Mutating a nanobody against ferrous iron transport protein A

The target is ferrous iron transport protein A from Oscillospiraceae, possibly just one domain of it: MSLISLNTLAVGEKAYVSKLGFGAKDRRRMQDIGLIDGTRVECLGKAISGDPAAYLIRGAVIALRSEDAAKIAVSKI

The starting binder is a nanobody, numbered sequentially along its chain: QVQLQESGGGLVQAGGSLRLSCTASGRTFSILAMGWFRQAPGKDREFVAAIIGNVAVTDNAGSVKGRFTISRDNAKNTVYLQMNSLKPEDTAVYYCAASVDWRSLRSDDYDYWGQGTQVTVSS

Folding the sequences together gives this model.
């Protein structure tokens, strides 16, 4: 099963979280909102430039820049 | 490094409408999301609406259910809160907020805040 970066997930596509590439503080912040191995994410939309994007993660809408989303490895569904 | 200026608040009768505006200046390219919060006297600050690009989120399950709409004019770095069918319970200071870092849109820990604009809805 190949992993992709979350920032490459197209609008309407869904994936499962595999790995986070953040430092310890940001990693804990994201884990606290449920961004952990096996969590389902959906790309809800992207700004006109393609950056930033909105993701649905365990019922919360999370805003991420492409550079931050790129640190999240996901398995596309 | 981001400044936010709210406008459009004031006194309005119940059932009326207001449109709040928030214009961003400074390092606006760094803004990831913008939103509106409100705080009534003696209450905690509560989420109203937020927008990322053209993706809008409103608190439709809460006290503003279907009456408030957020929108954006990219050319002016301005977000709007359209408030319809206003009720006395909507009386509060409304704050514009902006984030330059990732976050849950409903969290009230945004990086930059305006001074607030008073909205008063009379019976």
């Amino acid at each position: 099963m190949s992993l992709i970066s979350l920032n490459t997930l197209a609008v309407g596509e869904k994936a499962y979280v595999s790995k986070l590439g953040f430092g310890a503080k940001d990693r804990r912040r994201m884990q606290d909102i449920g961004l952990i191995d096996g969590t389902r994410v959906e790309c809800l939309g992207k700004a006109i430039s393609g950056d930033p994007a909105a993701y649905l993660i365990r019922g919360a809408v999370i805003a991420l820049r492409s550079e931050d989303a790129a640190k999240i490895a996901v398995s596309k569904i | 490094q981001v400044q936010l200026q709210e406008s459009g608040g004031g006194l309005v009768q119940a059932g009326g409408s207001l449109r709040l505006s928030c214009t961003a200046s400074g390092r606006t390219f760094s803004i990831l999301a913008m939103g509106w919060f409100r705080q009534a006297p003696g209450k905690d600050r509560e989420f109203v609406a937020a927008i990322i690009g053209n993706v809008a989120v409103t608190d439709n399950a809460g006290s503003v259910k279907g009456r408030f709409t957020i929108s954006r004019d990219n050319a002016k770095n301005t977000v709007y809160l359209q408030m319809n069918s206003l009720k006395p319970e909507d009386t509060a200071v409304y704050y514009c907020a902006a984030s330059v870092d990732w976050r849950s849109l409903r969290s009230d820990d945004y990086d930059y805040w305006g001074q607030g604009t008073q909205v008063t809805v009379s019976s």

Every structure and binding effect here is a computed prediction; nothing has been measured.

Mutant 1. In the binder, isoleucine 52 goes to tyrosine, asparagine 54 to tryptophan, valine 57 to isoleucine and arginine 103 to isoleucine. Ile52 rests against target Pro52, Ala53, Ala54 and Ala63, Asn54 grazes target Lys46, and Val57 meets target Val61. Arg103 forms a backbone hydrogen bond with target Ala63. With these mutations, would the starting design become a poorer binder? Prediction: yes, much poorer. No reliable binding arrangement emerges. The two large rings may crowd a close-fitting CDR2 loop.

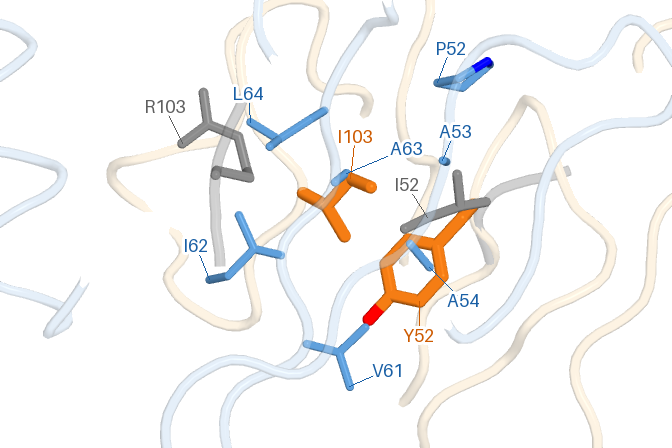
Isoleucine 52 to tyrosine and arginine 103 to isoleucine, overlaid on the earlier pose near target Pro52 and Ala63, with old side chains gray, new ones orange and target residues blue. Here and below, any dashes link polar atoms that lie close in one sampled model; the text counts only contacts that most of the models share.

Mutant 2. Tryptophan 102 goes to phenylalanine, arginine 103 to isoleucine and arginine 106 to serine. Trp102, in CDR3, lies against target Arg29, Met30, Ile33 and Leu64. Arg103 sits near the like-charged target Arg29, while Arg106 has no lasting contact. Is there any binding penalty? Prediction: yes, a penalty. The binder's placement becomes uncertain, and the contacts do not reveal why.

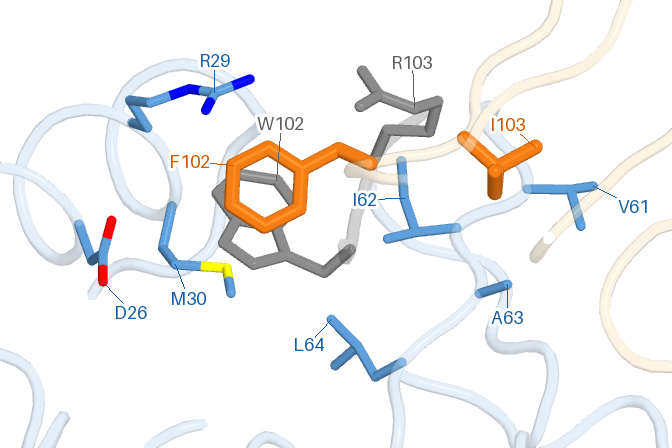
Tryptophan 102 to phenylalanine and arginine 103 to isoleucine, near target Arg29, Met30 and Ala63.

Mutant 3. Leucine 32 goes to isoleucine, glycine 53 to serine and asparagine 54 to aspartate. Leu32, in CDR1, nestles against target Pro52, Ala63, Leu64 and Arg65; Gly53 and Asn54 skim target Ala47 and Lys46, respectively. How does binding change? Prediction: it erodes sharply, leaving no dependable pose. Isoleucine branches closer to the backbone than leucine and may fit this spot poorly.

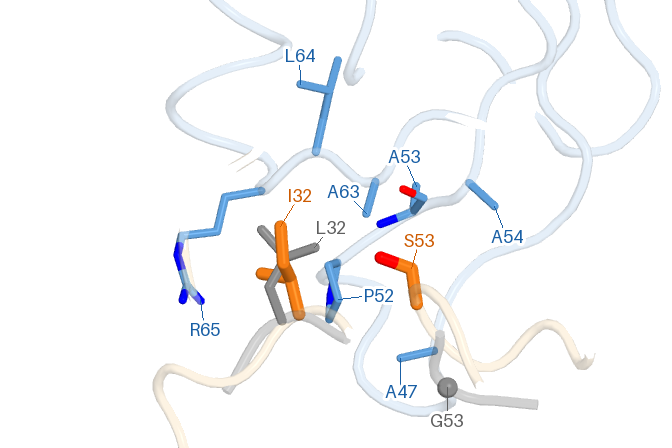
Leucine 32 to isoleucine and glycine 53 to serine, overlaid on the earlier pose near target Ala47, Pro52 and Arg65.

Mutant 4. Tryptophan 102 goes to phenylalanine, arginine 103 to isoleucine and serine 104 to asparagine. Trp102 covers the patch around target Met30, Arg103 neighbors target Arg29, and Ser104 brushes target Ala60, Val61 and Ile62. How does this mutant fare against the running best? Prediction: it fares far better and becomes the running best. Phe102 keeps tryptophan's nonpolar contacts, Ile103 keeps the backbone bond to target Ala63, and Asn104 settles against target Ile62. Removing the repulsion between arginines plausibly helps. Yet mutant 2 shares the first two mutations, so gaining Asn104 or keeping Arg106 seems to matter too.

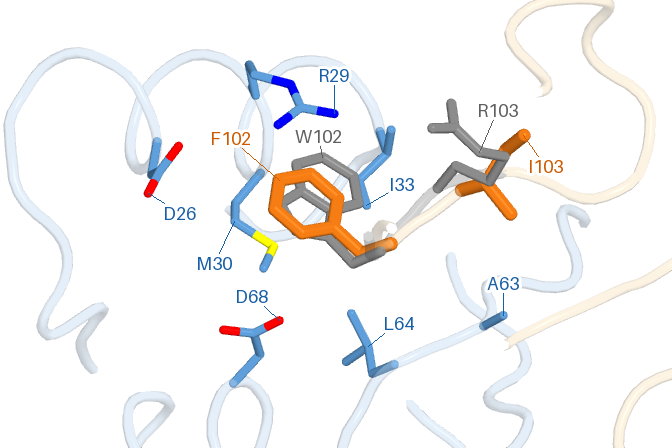
Tryptophan 102 to phenylalanine and arginine 103 to isoleucine, beside target Arg29, Ile33 and Leu64.

Mutant 5. Alanine 33 goes to proline, isoleucine 52 to tyrosine, valine 55 to alanine and phenylalanine 102 to leucine. Ala33 grazes target Ala63, Ile52 meets target Pro52, Ala54 and Ala63, and Val55 lies along target Leu44, Gly45 and Ala54. Phe102 covers the Met30 patch. Would you expect these mutations to help engagement? Prediction: no, they should hinder it severely. The model cannot place the binder with confidence. Proline may distort CDR1, and the smaller residues at 55 and 102 offer less nonpolar surface.

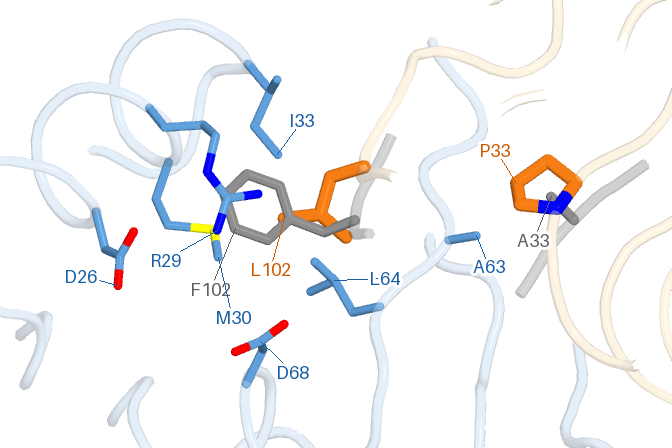
Phenylalanine 102 to leucine and alanine 33 to proline, near target Met30, Ile33 and Ala63.

Mutant 6. Leucine 32 goes to glutamate, phenylalanine 102 to leucine and asparagine 104 to arginine. Leu32 touches target Pro52, Ala63 and Arg65, Phe102 the Met30 patch, and Asn104 target Ile62. Does affinity rise or fall? Prediction: it falls steeply, and the pose is unresolved. Two new charges on largely nonpolar surfaces could be costly, as could losing the ring.

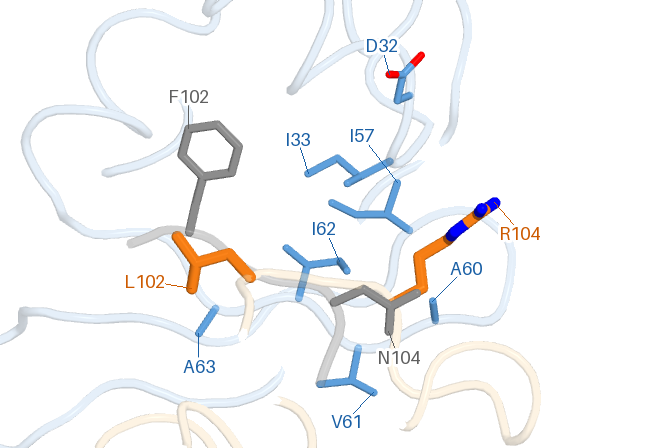
Phenylalanine 102 to leucine and asparagine 104 to arginine, near target Ile33, Ala60 and Ile62.

Mutant 7. Isoleucine 31 goes to threonine, asparagine 54 to arginine, valine 55 to isoleucine and phenylalanine 102 to aspartate. Ile31 makes no regular contact, Asn54 and Val55 lie by target Gly45, and Phe102 reaches target Met30, Ile33 and Leu64. Suppose all four mutations were present: would binding be poorer? Prediction: yes, far poorer. No credible complex forms. Aspartate probably suits Phe102's greasy surroundings badly, even with target Arg29 nearby.

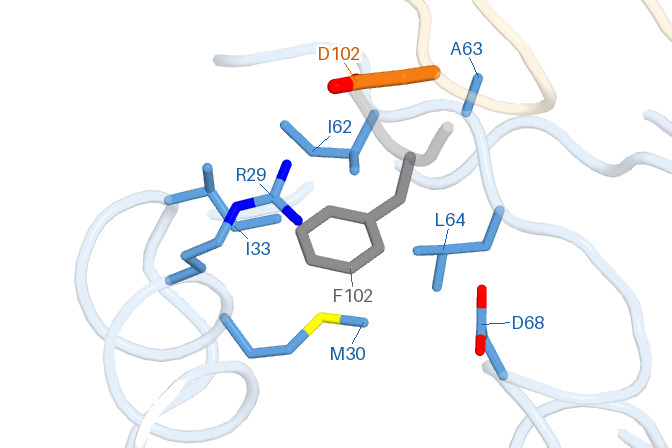
Phenylalanine 102 to aspartate, overlaid on the earlier pose near target Arg29, Met30 and Leu64.

Mutant 8. Serine 30 goes to aspartate, valine 100 to tryptophan, isoleucine 103 to tyrosine and leucine 105 to glycine. Ser30 and Val100 make backbone hydrogen bonds with target Arg65. Ile103 and Leu105 pair backbone to backbone with target Ala63 and Val61, respectively. Any binding penalty? Prediction: yes, a heavy one, with the placement in doubt. Glycine removes Leu105's side-chain contact with target Val61 and may loosen the paired backbone.

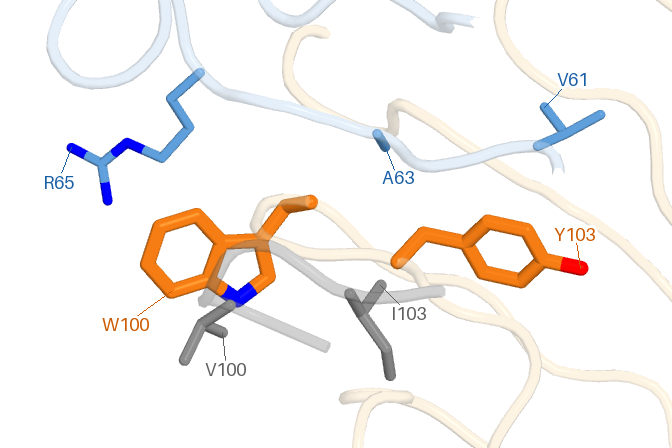
Isoleucine 103 to tyrosine and valine 100 to tryptophan, with target Val61, Ala63 and Arg65.

Mutant 9. Isoleucine 31 goes to glutamate, leucine 32 to methionine, asparagine 54 to tryptophan and phenylalanine 102 to tyrosine. Ile31 has no lasting partner, Leu32 meets target Pro52, Asn54 skims target Gly45 and Lys46, and Phe102 covers the Met30 patch. What happens to binding? Prediction: it erodes greatly. Without a trustworthy pose the cause is unclear, although bulky Trp54 also appears in mutant 1.

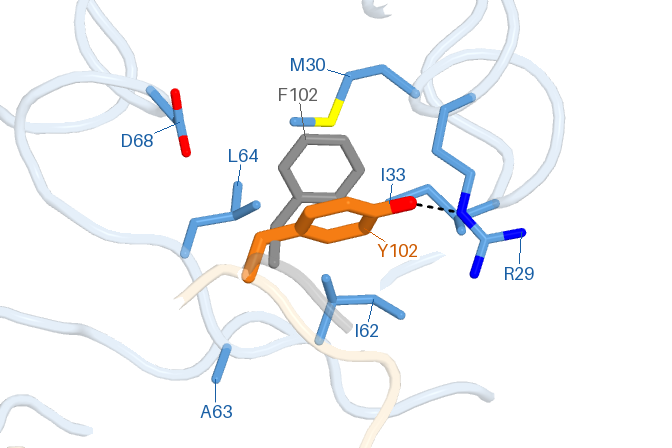
Phenylalanine 102 to tyrosine, near target Arg29, Met30 and Ile33.

Mutant 10. Isoleucine 52 goes to valine, valine 57 to threonine and aspartate 109 to glutamate. Ile52 touches target Pro52, Ala54 and Ala63, Val57 touches target Val61, and Asp109 has no regular partner. How does this mutant compare with the running best? Prediction: it fares better, and all three mutations carry forward. Val52 keeps target Pro52 and Ala63, Thr57 only brushes target Val61, and Glu109 makes no lasting contact. These lighter contacts do not explain the gain.

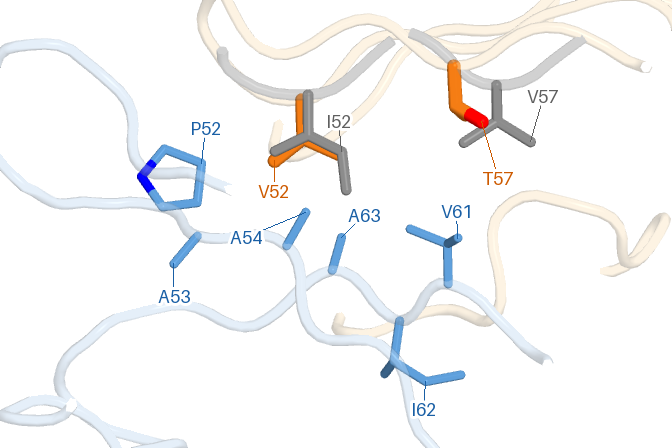
Isoleucine 52 to valine and valine 57 to threonine, near target Pro52, Val61 and Ala63.

Mutant 11. Phenylalanine 29 goes to serine, glycine 53 to tryptophan, asparagine 54 to glycine and valine 100 to leucine. Phe29 and Asn54 have no consistent contact, Gly53 grazes target Ala47, and Val100 makes a backbone bond with target Arg65. Would you expect these mutations to help engagement? Prediction: yes, they should help, making this the running best. Leu100 keeps the bond, Ser29 stays unengaged, and Trp53 and Gly54 lightly touch target Ala47, with Trp53 also skimming target Pro52. Val55 gains target Ala47, and Thr57 gains target Leu44 and Ala54. Flexible Gly54 may let CDR2 settle closer, though no mutation is tested alone.

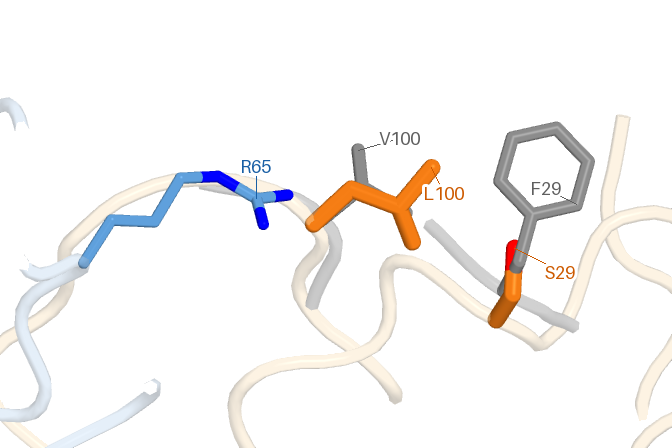
Valine 100 to leucine and phenylalanine 29 to serine, with target Arg65.

Mutant 12. Serine 30 goes to asparagine, leucine 100 to isoleucine, isoleucine 103 to aspartate and leucine 105 to valine. Ser30 and Leu100 bond with target Arg65, while Ile103 and Leu105 pair with the target strand at Ala63 and Val61. Is affinity lost or gained? Prediction: much is lost, and no convincing pose remains. Aspartate favors strand geometry poorly, and the shorter valine may cover target Val61 less well.

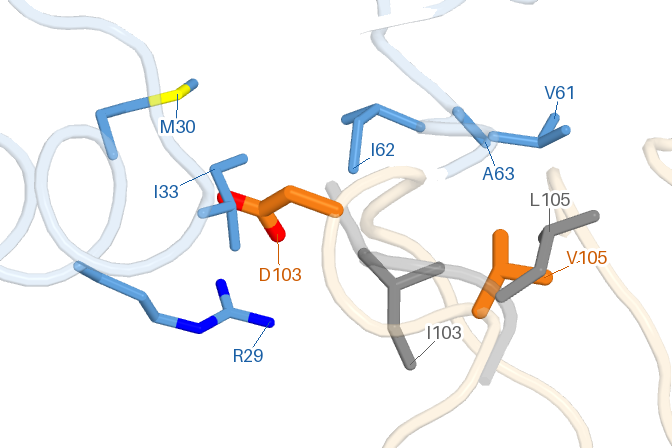
Isoleucine 103 to aspartate and leucine 105 to valine, overlaid on the earlier pose near target Val61, Ile62 and Ala63.

Mutant 13. Serine 30 goes to glutamate, leucine 100 to aspartate, asparagine 104 to leucine and leucine 105 to alanine. Ser30 and Leu100 hold target Arg65, Asn104 meets target Ile62, and Leu105 leans on target Val61. Would this make a poorer binder? Prediction: yes, a much poorer one, with no clear docking arrangement. As in mutants 8 and 12, Leu105 shrinks, which may weaken the grip on target Val61.

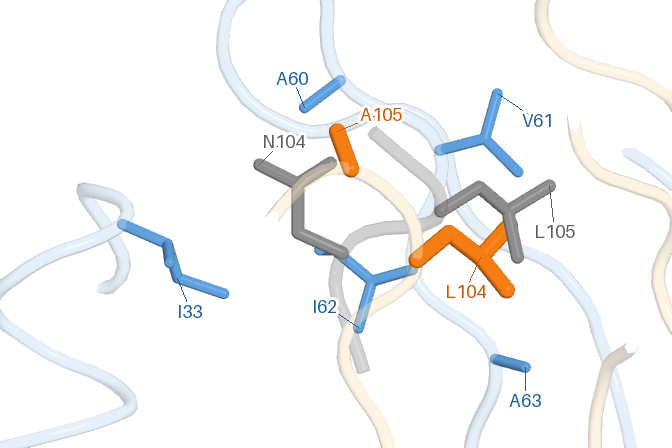
Asparagine 104 to leucine and leucine 105 to alanine, near target Ile33, Val61 and Ile62.

Mutant 14. Threonine 57 goes to leucine, leucine 100 to aspartate and isoleucine 103 to methionine. Thr57 touches target Leu44, Ala54 and Val61; Leu100 and Ile103 make backbone bonds with target Arg65 and Ala63. Is there a binding penalty? Prediction: yes, a large one. Both bonds survive, but Leu57 reaches only target Leu44. Binder Asp59 loses target Val61, and binder Glu109 loses a salt bridge to target Arg29 that the running best has by now acquired. The longer leucine may push CDR2 outward.

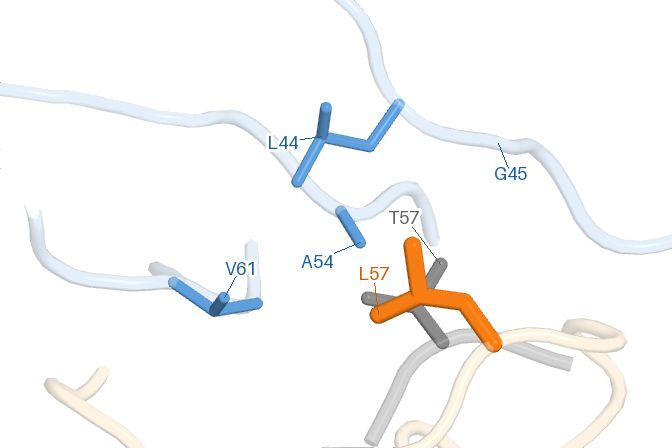
Threonine 57 to leucine, with target Leu44, Gly45, Ala54 and Val61.

Mutant 15. Valine 52 goes to leucine, phenylalanine 102 to arginine and isoleucine 103 to arginine. Val52 meets target Pro52, Ala54 and Ala63, Phe102 rests on target Arg29, Met30 and Leu64, and Ile103 pairs with target Ala63. How is binding affected? Prediction: it erodes badly, and the complex cannot be modelled reliably. Two added positive charges near target Arg29 probably repel it.

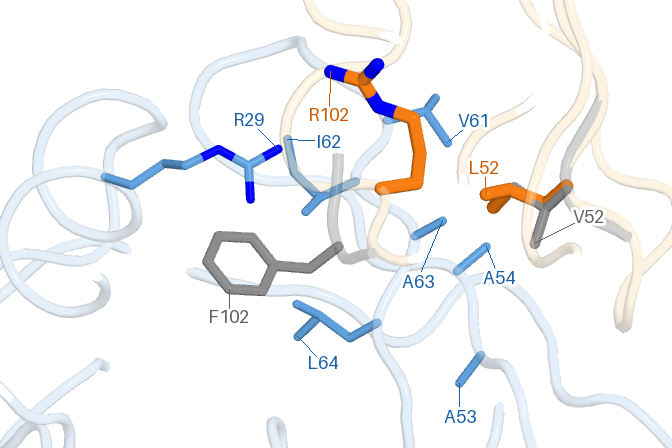
Phenylalanine 102 to arginine and valine 52 to leucine, overlaid on the earlier pose near target Arg29, Ala54 and Leu64.

Mutant 16. Serine 30 goes to tyrosine, leucine 32 to tryptophan and isoleucine 103 to phenylalanine. Ser30 bonds with target Arg65, Leu32 lies against target Pro52 and Arg65, and Ile103 pairs with target Ala63. How does this mutant fare against the running best? Prediction: it fares far worse. Its position on the target is uncertain, perhaps because three new rings crowd places where the chains run close together.

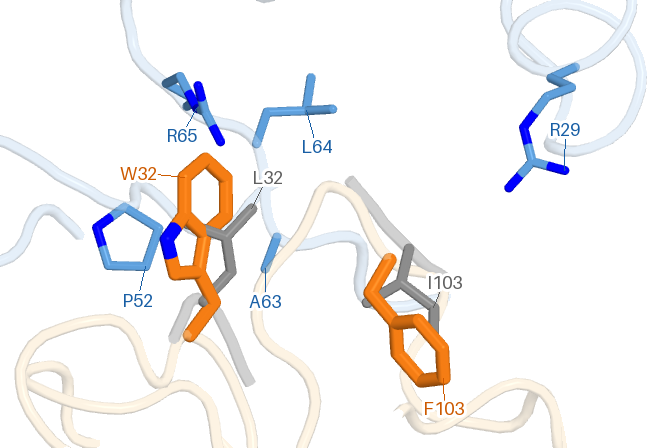
Leucine 32 to tryptophan and isoleucine 103 to phenylalanine, near target Pro52, Ala63 and Arg65.

Mutant 17. Leucine 32 goes to glutamine, aspartate 101 to tryptophan and phenylalanine 102 to lysine. Leu32 touches target Pro52 and Arg65, and Phe102 the Met30 patch. Asp101 forms a salt bridge with target Arg29, though it lies near the like-charged target Asp68. Should these mutations help engagement? Prediction: no, they should hinder it greatly. No firm pose appears. Removing the salt bridge while putting lysine beside target Arg29 likely turns attraction into repulsion.

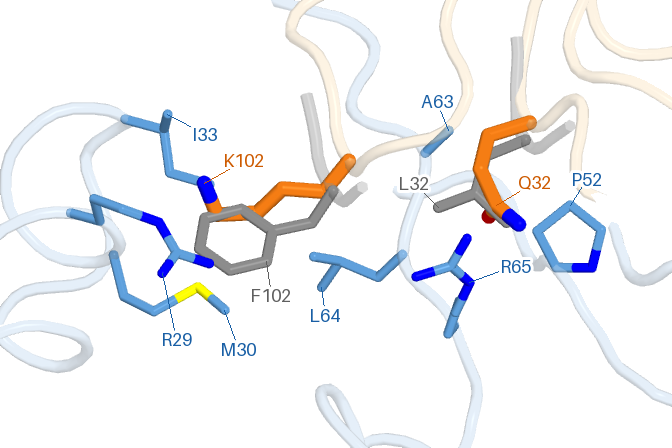
Phenylalanine 102 to lysine and leucine 32 to glutamine, near target Arg29, Met30 and Pro52.

Mutant 18. Serine 30 goes to aspartate, phenylalanine 102 to tyrosine and asparagine 104 to leucine. Ser30 bonds with target Arg65, Phe102 touches target Arg29, Met30 and Leu64, and Asn104 meets target Ile62. Does affinity rise or fall? Prediction: neither to any real degree, so the running best stays. Asp30 keeps the backbone bond. Tyr102 adds a hydrogen bond to target Asp26 and contact with target Ile33, while Leu104 extends to target Ile33 and Ala60. The extra contacts bring no net gain, but this tolerance suggests that mutants 8, 9 and 13 suffer mainly from their other mutations.

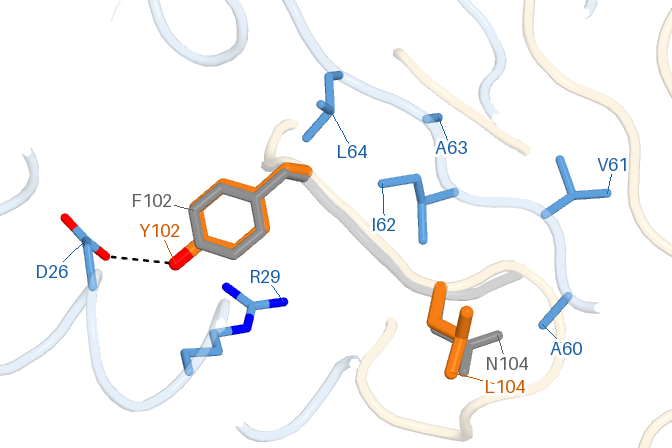
Phenylalanine 102 to tyrosine and asparagine 104 to leucine, near target Asp26, Arg29 and Ile62.

Mutant 19. Leucine 32 goes to glycine, aspartate 101 to leucine and isoleucine 103 to threonine. Leu32 sits against target Pro52 and Arg65, Asp101 bridges to target Arg29, and Ile103 pairs with target Ala63. Would the binder become poorer? Prediction: yes, far poorer, with no dependable placement. Giving up a nonpolar contact and a salt bridge together is a plausible cause.

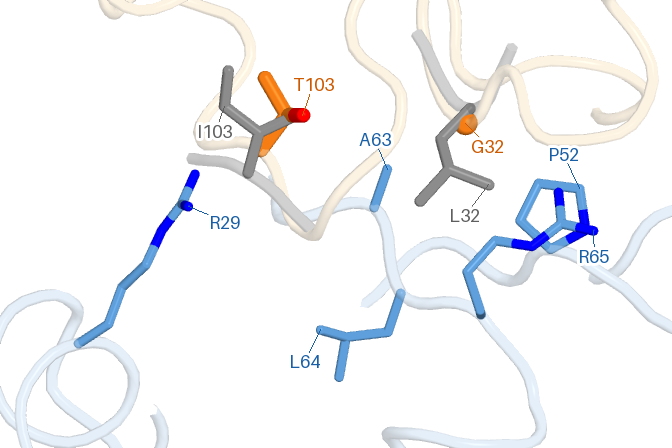
Isoleucine 103 to threonine and leucine 32 to glycine, near target Arg29, Pro52 and Ala63.

The overall best is mutant 11, which also carries the mutations of mutants 4 and 10. It is predicted to bind far better than the starting design, through a confidently modelled interface: QVQLQESGGGLVQAGGSLRLSCTASGRTSSILAMGWFRQAPGKDREFVAAIVWGVATTDNAGSVKGRFTISRDNAKNTVYLQMNSLKPEDTAVYYCAASLDFINLRSDEYDYWGQGTQVTVSS

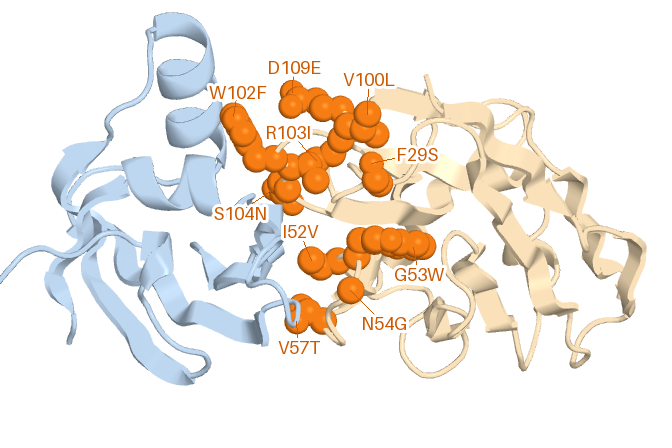
The whole final complex, with the target pale blue, the binder pale orange and side chains that differ from the start as orange spheres.

What does this target want from a binder? The predictions favor a CDR3 that pairs with the target strand, with binder Ile103 bonded to Ala63 and binder Leu105 to Val61. They favor a ring at binder position 102, phenylalanine or tyrosine, against target Met30 and Leu64, and asparagine or leucine at 104 against target Ile62. Target Arg29 is met by acidic partners, binder Asp101 and Glu109. Target Arg65 takes backbone bonds from binder positions 30 and 100, where some side-chain variety seems tolerated, and lies against binder Leu32. In CDR2, compact Val52, Val55 and Thr57 suit the target's small residues around Gly45, Ala54 and Ala63, with binder Asp59 adding contact to target Val61.

Since the mutations always come in groups, the warnings are inferences. The predictions disfavor positive charge near target Arg29 and, in the binder, replacing Leu32 or Asp101, losing the ring at 102, shrinking Leu105, and adding bulk at 52, 54 or 57.